# Side-chain swaps in a minibinder against an IrrE N-terminal-like domain

The target is an IrrE N-terminal-like domain-containing protein from Dictyoglomus.

Target sequence: MLSNLLEMVEEEGIHLEWWDFKEPISAVYLEMEGVKVIGLRRDINRSKKEFKCALAEELGHYFTGSTYSDRKPENYREEIEISRKEYRAMKWKVSYLIPEEEFLEAVRKGITEVWQLAEYFDLPEELIKFYLKLPKVQESLGG

Starting minibinder: MSKKKDKGKTKEEREEEERKYFEEMREAMKEAKEFYKEVKKLKKKGEDVTGPIREYIKELPSGDDDYFLILAMLVSAFEKKLKKEEDQ

Here is the predicted structure of the unmutated complex.
Amino acid sequence: MLSNLLEMVEEEGIHLEWWDFKEPISAVYLEMEGVKVIGLRRDINRSKKEFKCALAEELGHYFTGSTYSDRKPENYREEIEISRKEYRAMKWKVSYLIPEEEFLEAVRKGITEVWQLAEYFDLPEELIKFYLKLPKVQESLGG
Amino acid sequence: MSKKKDKGKTKEEREEEERKYFEEMREAMKEAKEFYKEVKKLKKKGEDVTGPIREYIKELPSGDDDYFLILAMLVSAFEKKLKKEEDQ
């Protein structure tokens, strides 16, 4: 999983940069003038769980076009669009980290509670909760 | 952006810190864009761009200001991009 994320970063021409970001920041994706960069806090590789989640989140921003602008929102409509961008990036992240086939296999094994799935996939419960609310996932459970 | 939750803060405090962070990021991006335009002018004239880029980063304040950390990150990425283009 982590090695596949790193391979994607290289294939997409995204520069990895290691910086002394202060808490609470672990990673950021920035894109401007044709430069694509993911900045990572230097100590993030102490936890494979944190590292893969951070990479998947920033790649989610990249793949869904949900990047941050150098222009602040001027009205309510633009603020709503920022929230929709965050949703799209999160949807990409959880869909990548929890492949549908592996999720269905876990369910067949009786792994159905949020804490059980979090342990099974080695992911924070917050991501599991978000994943389970996705319409496509709800349809899979009903079908 | 990826971040750890701060257990000692209210929801309102976390949201305010996030707004301030994004504002600093936007301002750093604007400054980085303006600097990149100057680098491109130097490159078009055939002048050295590596020296000015490295001096720019060196002169940035060090400390806990995210604005300057983000700015340094962006300018460093410009240098790497330009070196990669020269090697191709």

All structures and changes in binding described here are computed predictions, unconfirmed by measurement.

## 1. M29W

M29, in the binder's first helix, lies against target M32, S69 and D70. The tryptophan mutant comes out behind the starting design in the prediction. It yields no reliable bound structure, so any explanation is tentative, but a rigid double ring may not fit where flexible methionine does.

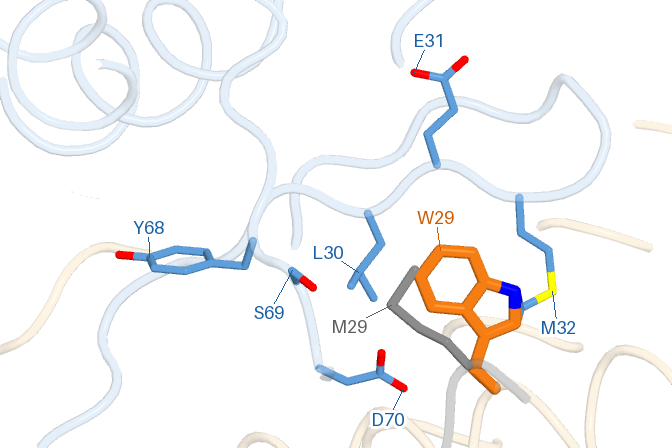
M29W near target M32, S69 and D70, with the old side chain gray, the new one orange and target residues blue. Throughout, dashed lines are the polar contacts of just the one model drawn; some don't hold up in repeat predictions, and the text doesn't count them.

## 2. S2R

S2, in the binder's N-terminal loop, pairs its backbone with target S26 and A27 and hydrogen-bonds to E57 and E58. With arginine here, the prediction is about level. The backbone pairing survives and a salt bridge forms with target E50, but the bond to E57 goes and the new charge lies near target K93. These effects may cancel.

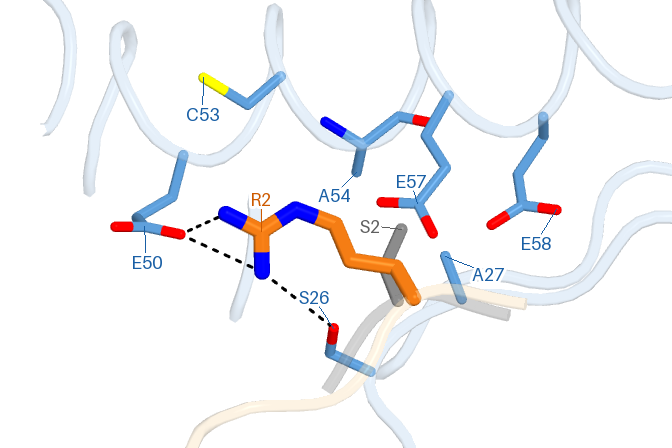
S2R with target S26, A27, E50, E57 and E58.

## 3. K30V

K30, in the binder's first helix, rests on target D70. Swapping it for valine leaves predicted binding essentially unchanged. The shorter side chain only grazes D70, which suggests that this contact contributes little.

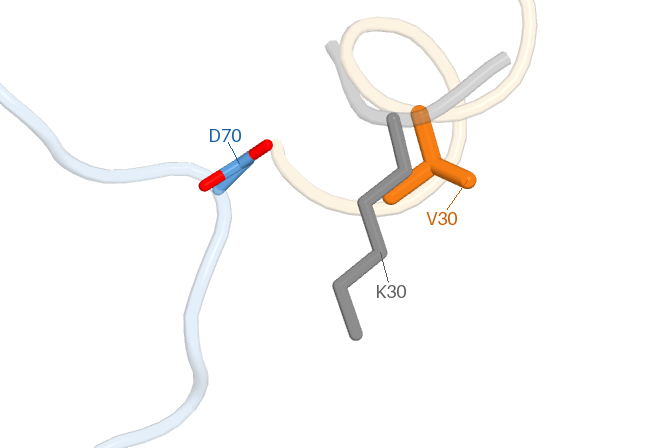
K30V beside target D70.

## 4. D66N

D66, in the binder's third helix, makes only glancing contact with target K22. The asparagine mutant comes out far ahead in the prediction and becomes the best design so far. N66 hydrogen-bonds to the backbone of target K22 and touches K22 and I25, while binder L69 gains contact with target F21. The amide can donate a hydrogen bond, as aspartate cannot, and losing a negative charge probably also suits a target loop containing D20 and E23.

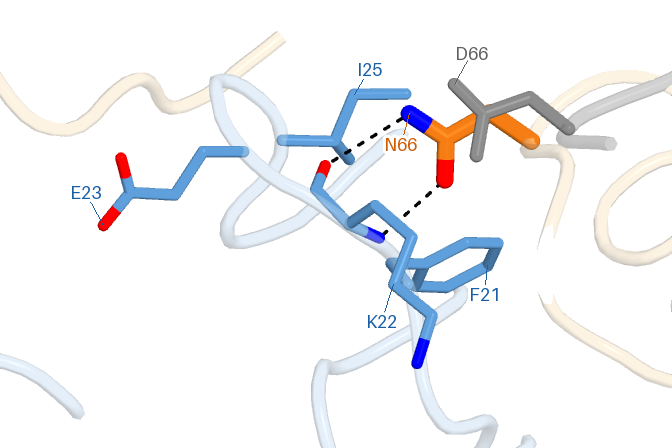
D66N with target F21, K22, E23 and I25.

## 5. Y36H

Y36, in the binder's first helix, leans on target E33. Histidine comes out about even with the best design so far in the prediction. It keeps the contact, so a smaller ring seems sufficient.

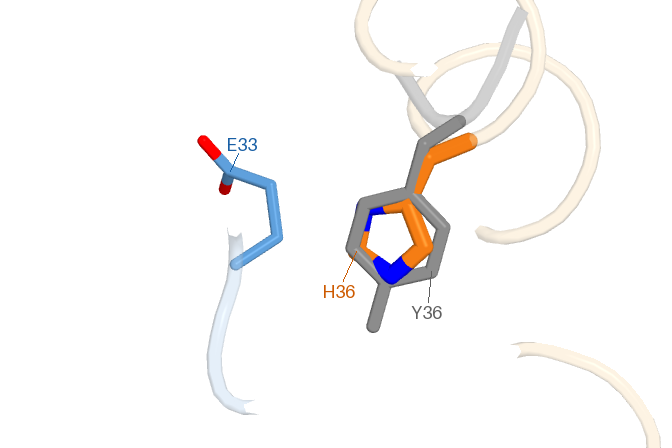
Y36H beside target E33.

## 6. L74V

L74, in the binder's third helix, meets the hydrophobic target residues L30 and M32. In the prediction, the valine mutant comes out behind. V74 reaches only L30, and nearby binder A77 loses target V37. Valine is probably too short to cover this patch.

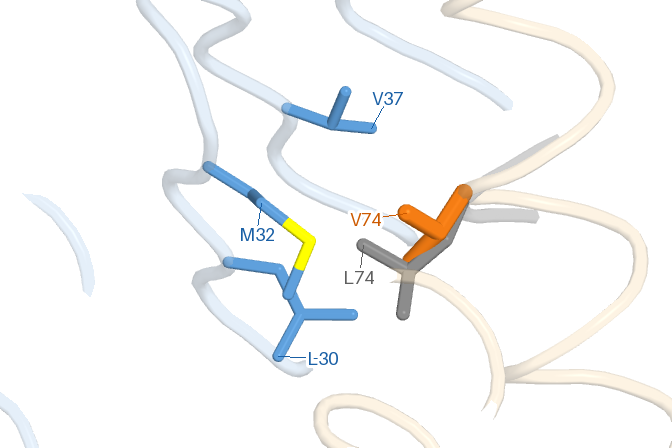
L74V with target L30, M32 and V37.

## 7. L74M

This swap replaces the same leucine, still against target L30 and M32, with methionine. It too comes out behind in the prediction. M74 touches target L30 and V37 but misses M32. Both replacements are hydrophobic and both lose M32, suggesting that leucine's particular shape matters.

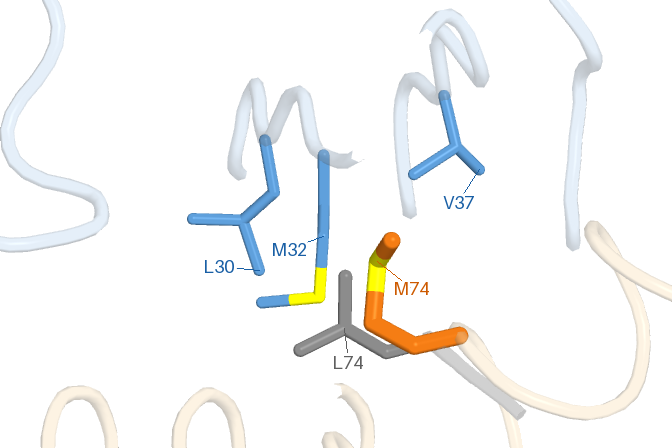
L74M with target L30, M32 and V37.

## 8. Y21F/M25P

In the binder's first helix, Y21 touches target I25, and M25 lies on target L30 and Y68. The double mutant comes out behind in the prediction. F21 keeps I25 and adds target P24, but P25 loses L30, and binder K4 loses its backbone pairing with P24. Proline lacks the amide hydrogen that a helix needs and is a plausible cause, although this mutant alone cannot separate the swaps.

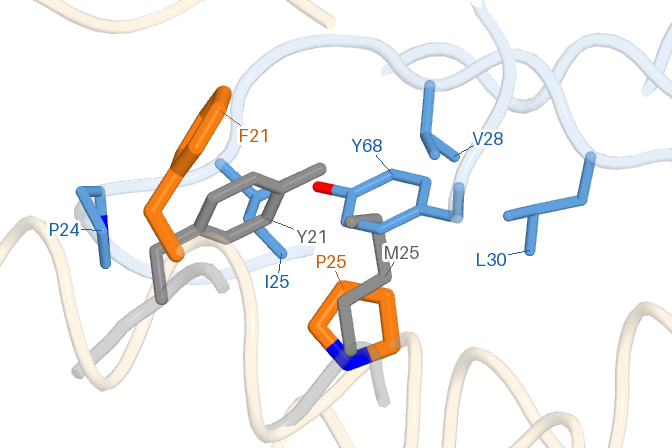
Y21F/M25P with target P24, I25, V28, L30 and Y68.

## 9. A77I

A77, in the binder's third helix, sits against target V37. Isoleucine comes out far behind in the prediction. It touches both V35 and V37 of the target, yet binder M73 loses target V28. A branched side chain may wedge the helix away from its close fit on the target's strands, despite the extra contact.

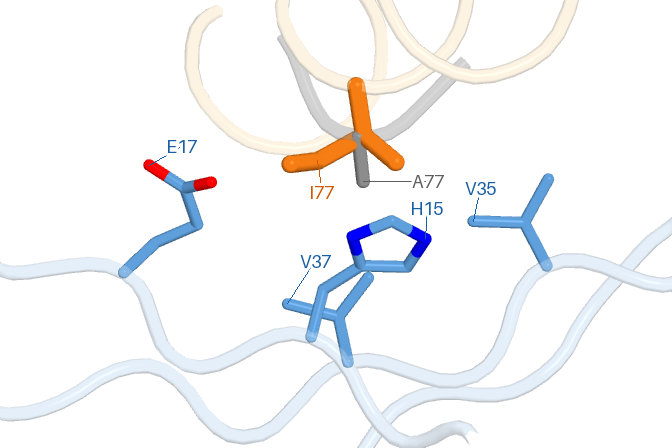
A77I with target H15, E17, V35 and V37.

## 10. M1I/N66D

Binder M1 makes a backbone hydrogen bond to target H61, while N66 bonds to the backbone of target K22. The prediction puts this mutant far behind the best design so far. I1 touches target I25, but both hydrogen bonds disappear, as does the contact of binder L69 with target F21. Undoing the favorable D66N swap probably explains much of the loss, though M1I may contribute.

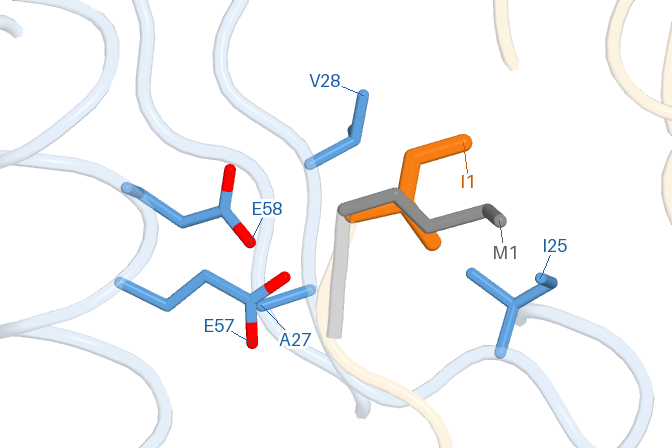
M1I with target I25, A27, V28, E57 and E58.

## 11. K33M

K33, in the binder's first helix, lies against target M32 and E33. The methionine mutant comes out behind in the prediction. Both contacts remain, while distant binder S2 loses its backbone pairing with target S26 and A27. The local contacts do not explain this, though removing a positive charge near target E33 and D70 could matter.

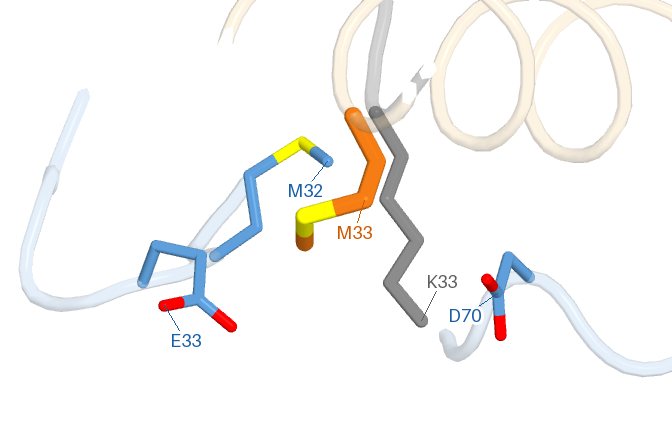
K33M with target M32, E33 and D70.

## 12. Y21F

Binder Y21, which touches target I25, is now swapped on its own. This mutant comes out ahead in the prediction and becomes the best design so far. F21 contacts both I25 and V28 of the target, and binder M1 gains contact with target Y68. Without its hydroxyl, the ring probably suits these nonpolar neighbors better. The result also points to M25P as the liability in the earlier pair.

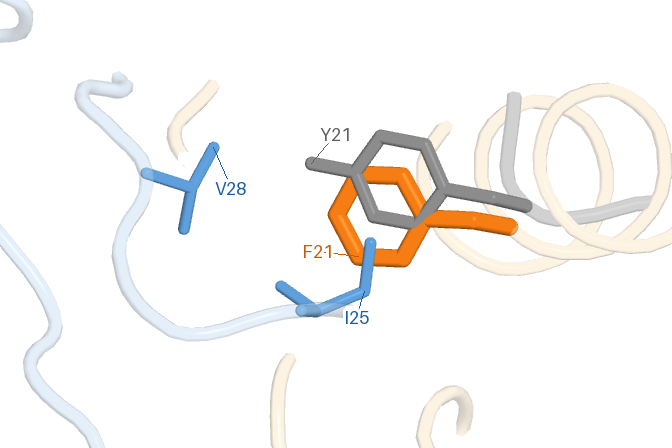
Y21F with target I25 and V28.

## 13. K4M/P61E

K4, in the binder's N-terminal loop, pairs its backbone with target P24, and P61, in the second helix, has no lasting target contact. Together the swaps come out ahead in the prediction, and both are carried forward. M4 keeps the pairing and lies along target K22 through S26 and against R41. E61 reaches target W19, and binder K9 forms a salt bridge with target E23. Broader packing, removal of a positive charge near R41 and relief of a helical proline could all help, but neither swap is tested alone.

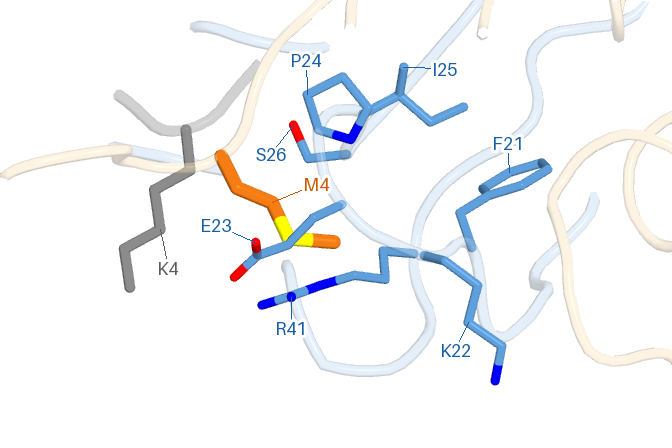
K4M with target K22, E23, P24, I25, S26 and R41.

## 14. E17R

E17, in the binder's first helix, touches target P24 and lies near the like-charged target E23. Reversing its charge makes no clear difference in the prediction. R17 forms a salt bridge with E23, but binder K9 loses its own, so one ion pair apparently just replaces another.

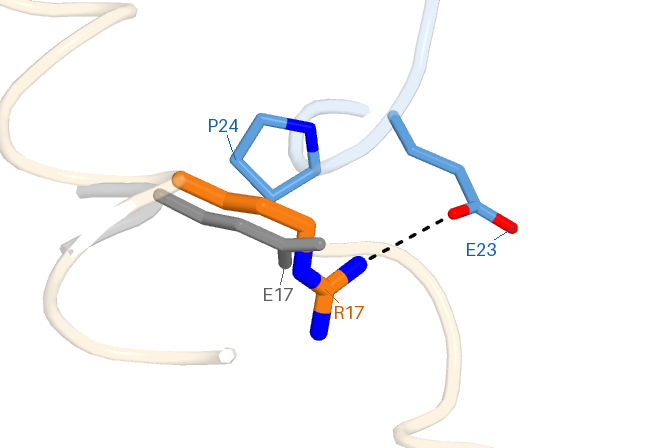
E17R with target E23 and P24.

## 15. K5S

K5, in the binder's N-terminal loop, only brushes target E50. The serine mutant comes out roughly level in the prediction. S5 has no persistent target contact, suggesting that the lysine adds little.

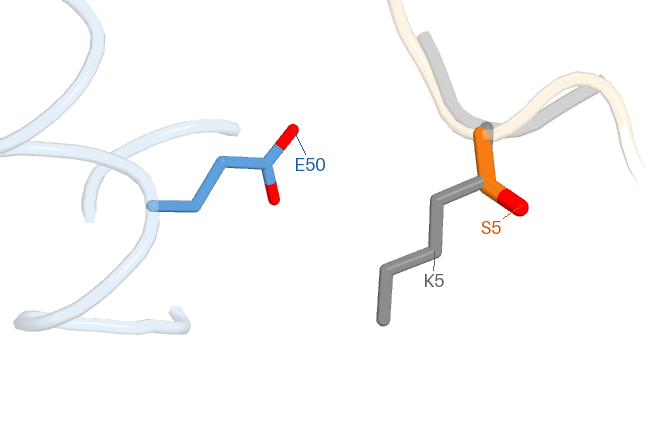
K5S near target E50.

## 16. R26S

R26, in the binder's first helix, lies against target D70, R71 and K72. Predicted binding is much the same with serine. The small side chain touches the same residues, so arginine's length and charge appear dispensable.

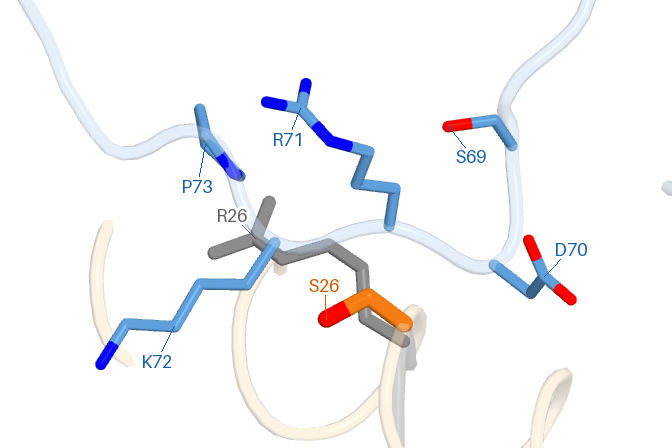
R26S with target D70, R71 and K72.

## 17. M1T/N66H

Binder M1 touches target I25 and Y68, and its backbone bonds to H61 and Y68. Binder N66 bonds to the backbone of target K22. The mutant comes out behind in the prediction. H66 preserves that bond and adds target F21 and I25, but T1 loses I25 and H61, and binder M4 loses contact with target K22, E23 and P24. A loosened N-terminal loop may be the cost, and either swap could be responsible.

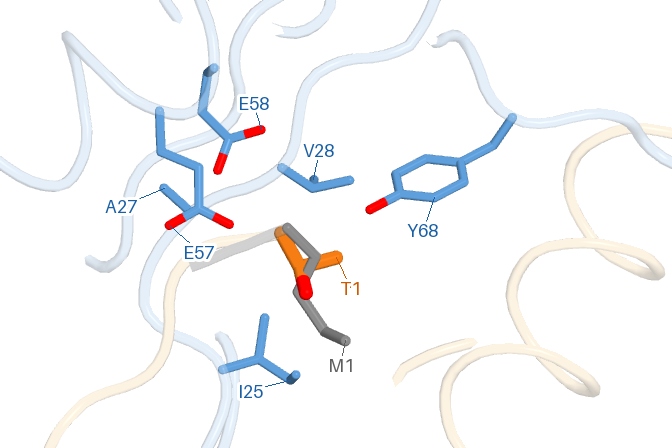
M1T with target I25, A27, V28, E57, E58 and Y68.

## 18. K5H/M29E

Binder K5 lightly touches target E50, while binder M29 rests on target L30, M32, S69 and D70. In the prediction, the pair comes out behind. H5 hydrogen-bonds to target E23, but binder K9 loses its salt bridge there, and E29 holds no stable target contact. A carboxylate between hydrophobic residues and acidic D70 is the likelier problem, though K5H is not tested separately.

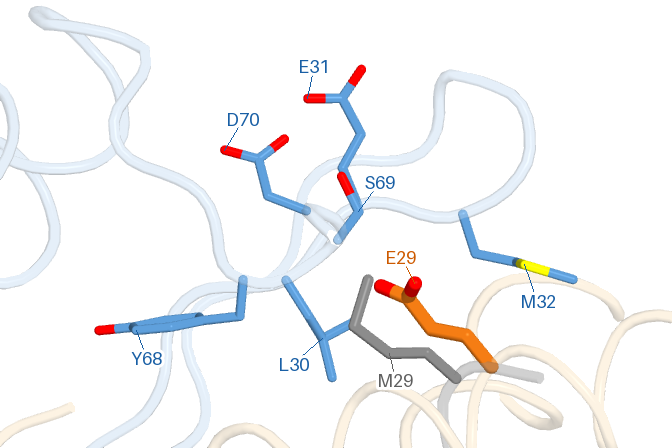
M29E with target L30, M32, S69 and D70.

## The resulting design

The best design overall is mutant 13, carrying K4M/Y21F/P61E/D66N. It comes out far ahead of the start in the prediction, and its interface is modelled with confidence.

Final sequence: MSKMKDKGKTKEEREEEERKFFEEMREAMKEAKEFYKEVKKLKKKGEDVTGPIREYIKELESGDDNYFLILAMLVSAFEKKLKKEEDQ

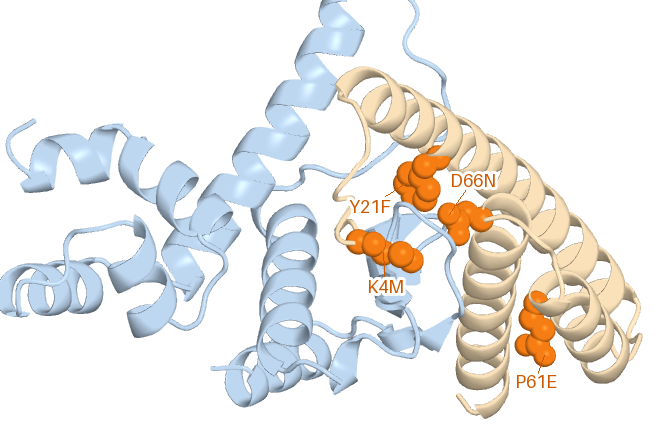
The final complex, with the target pale blue, the binder pale orange and side chains that differ from the start as orange spheres.

## What the predictions favor against this target

The predictions favor closely fitted nonpolar side chains over target I25, V28, L30, M32 and V37. On the binder, that means phenylalanine at 21, methionine at 25 and 29, leucine at 74 and a small alanine at 77, with M73 and F78 completing the modelled patch.

Along the target's K22 to A27 stretch, they favor backbone hydrogen bonds. A neutral donor, asparagine, at binder position 66 gives the largest predicted gain. Binder S2 and M4 pair with the target backbone, and M4 is favored in combination with E61, which meets target W19. Lysine is preferred to methionine at binder position 33, and M1 is worth retaining, although it is only swapped alongside position 66.

Binder positions 2, 5, 17, 26, 30 and 36 tolerate the swaps tried, and new salt bridges from 2 and 17 bring no clear predicted gain. The predictions argue against aspartate at 66, isoleucine at 77, valine or methionine at 74 and tryptophan at 29, and probably also against glutamate at 29 and proline at 25.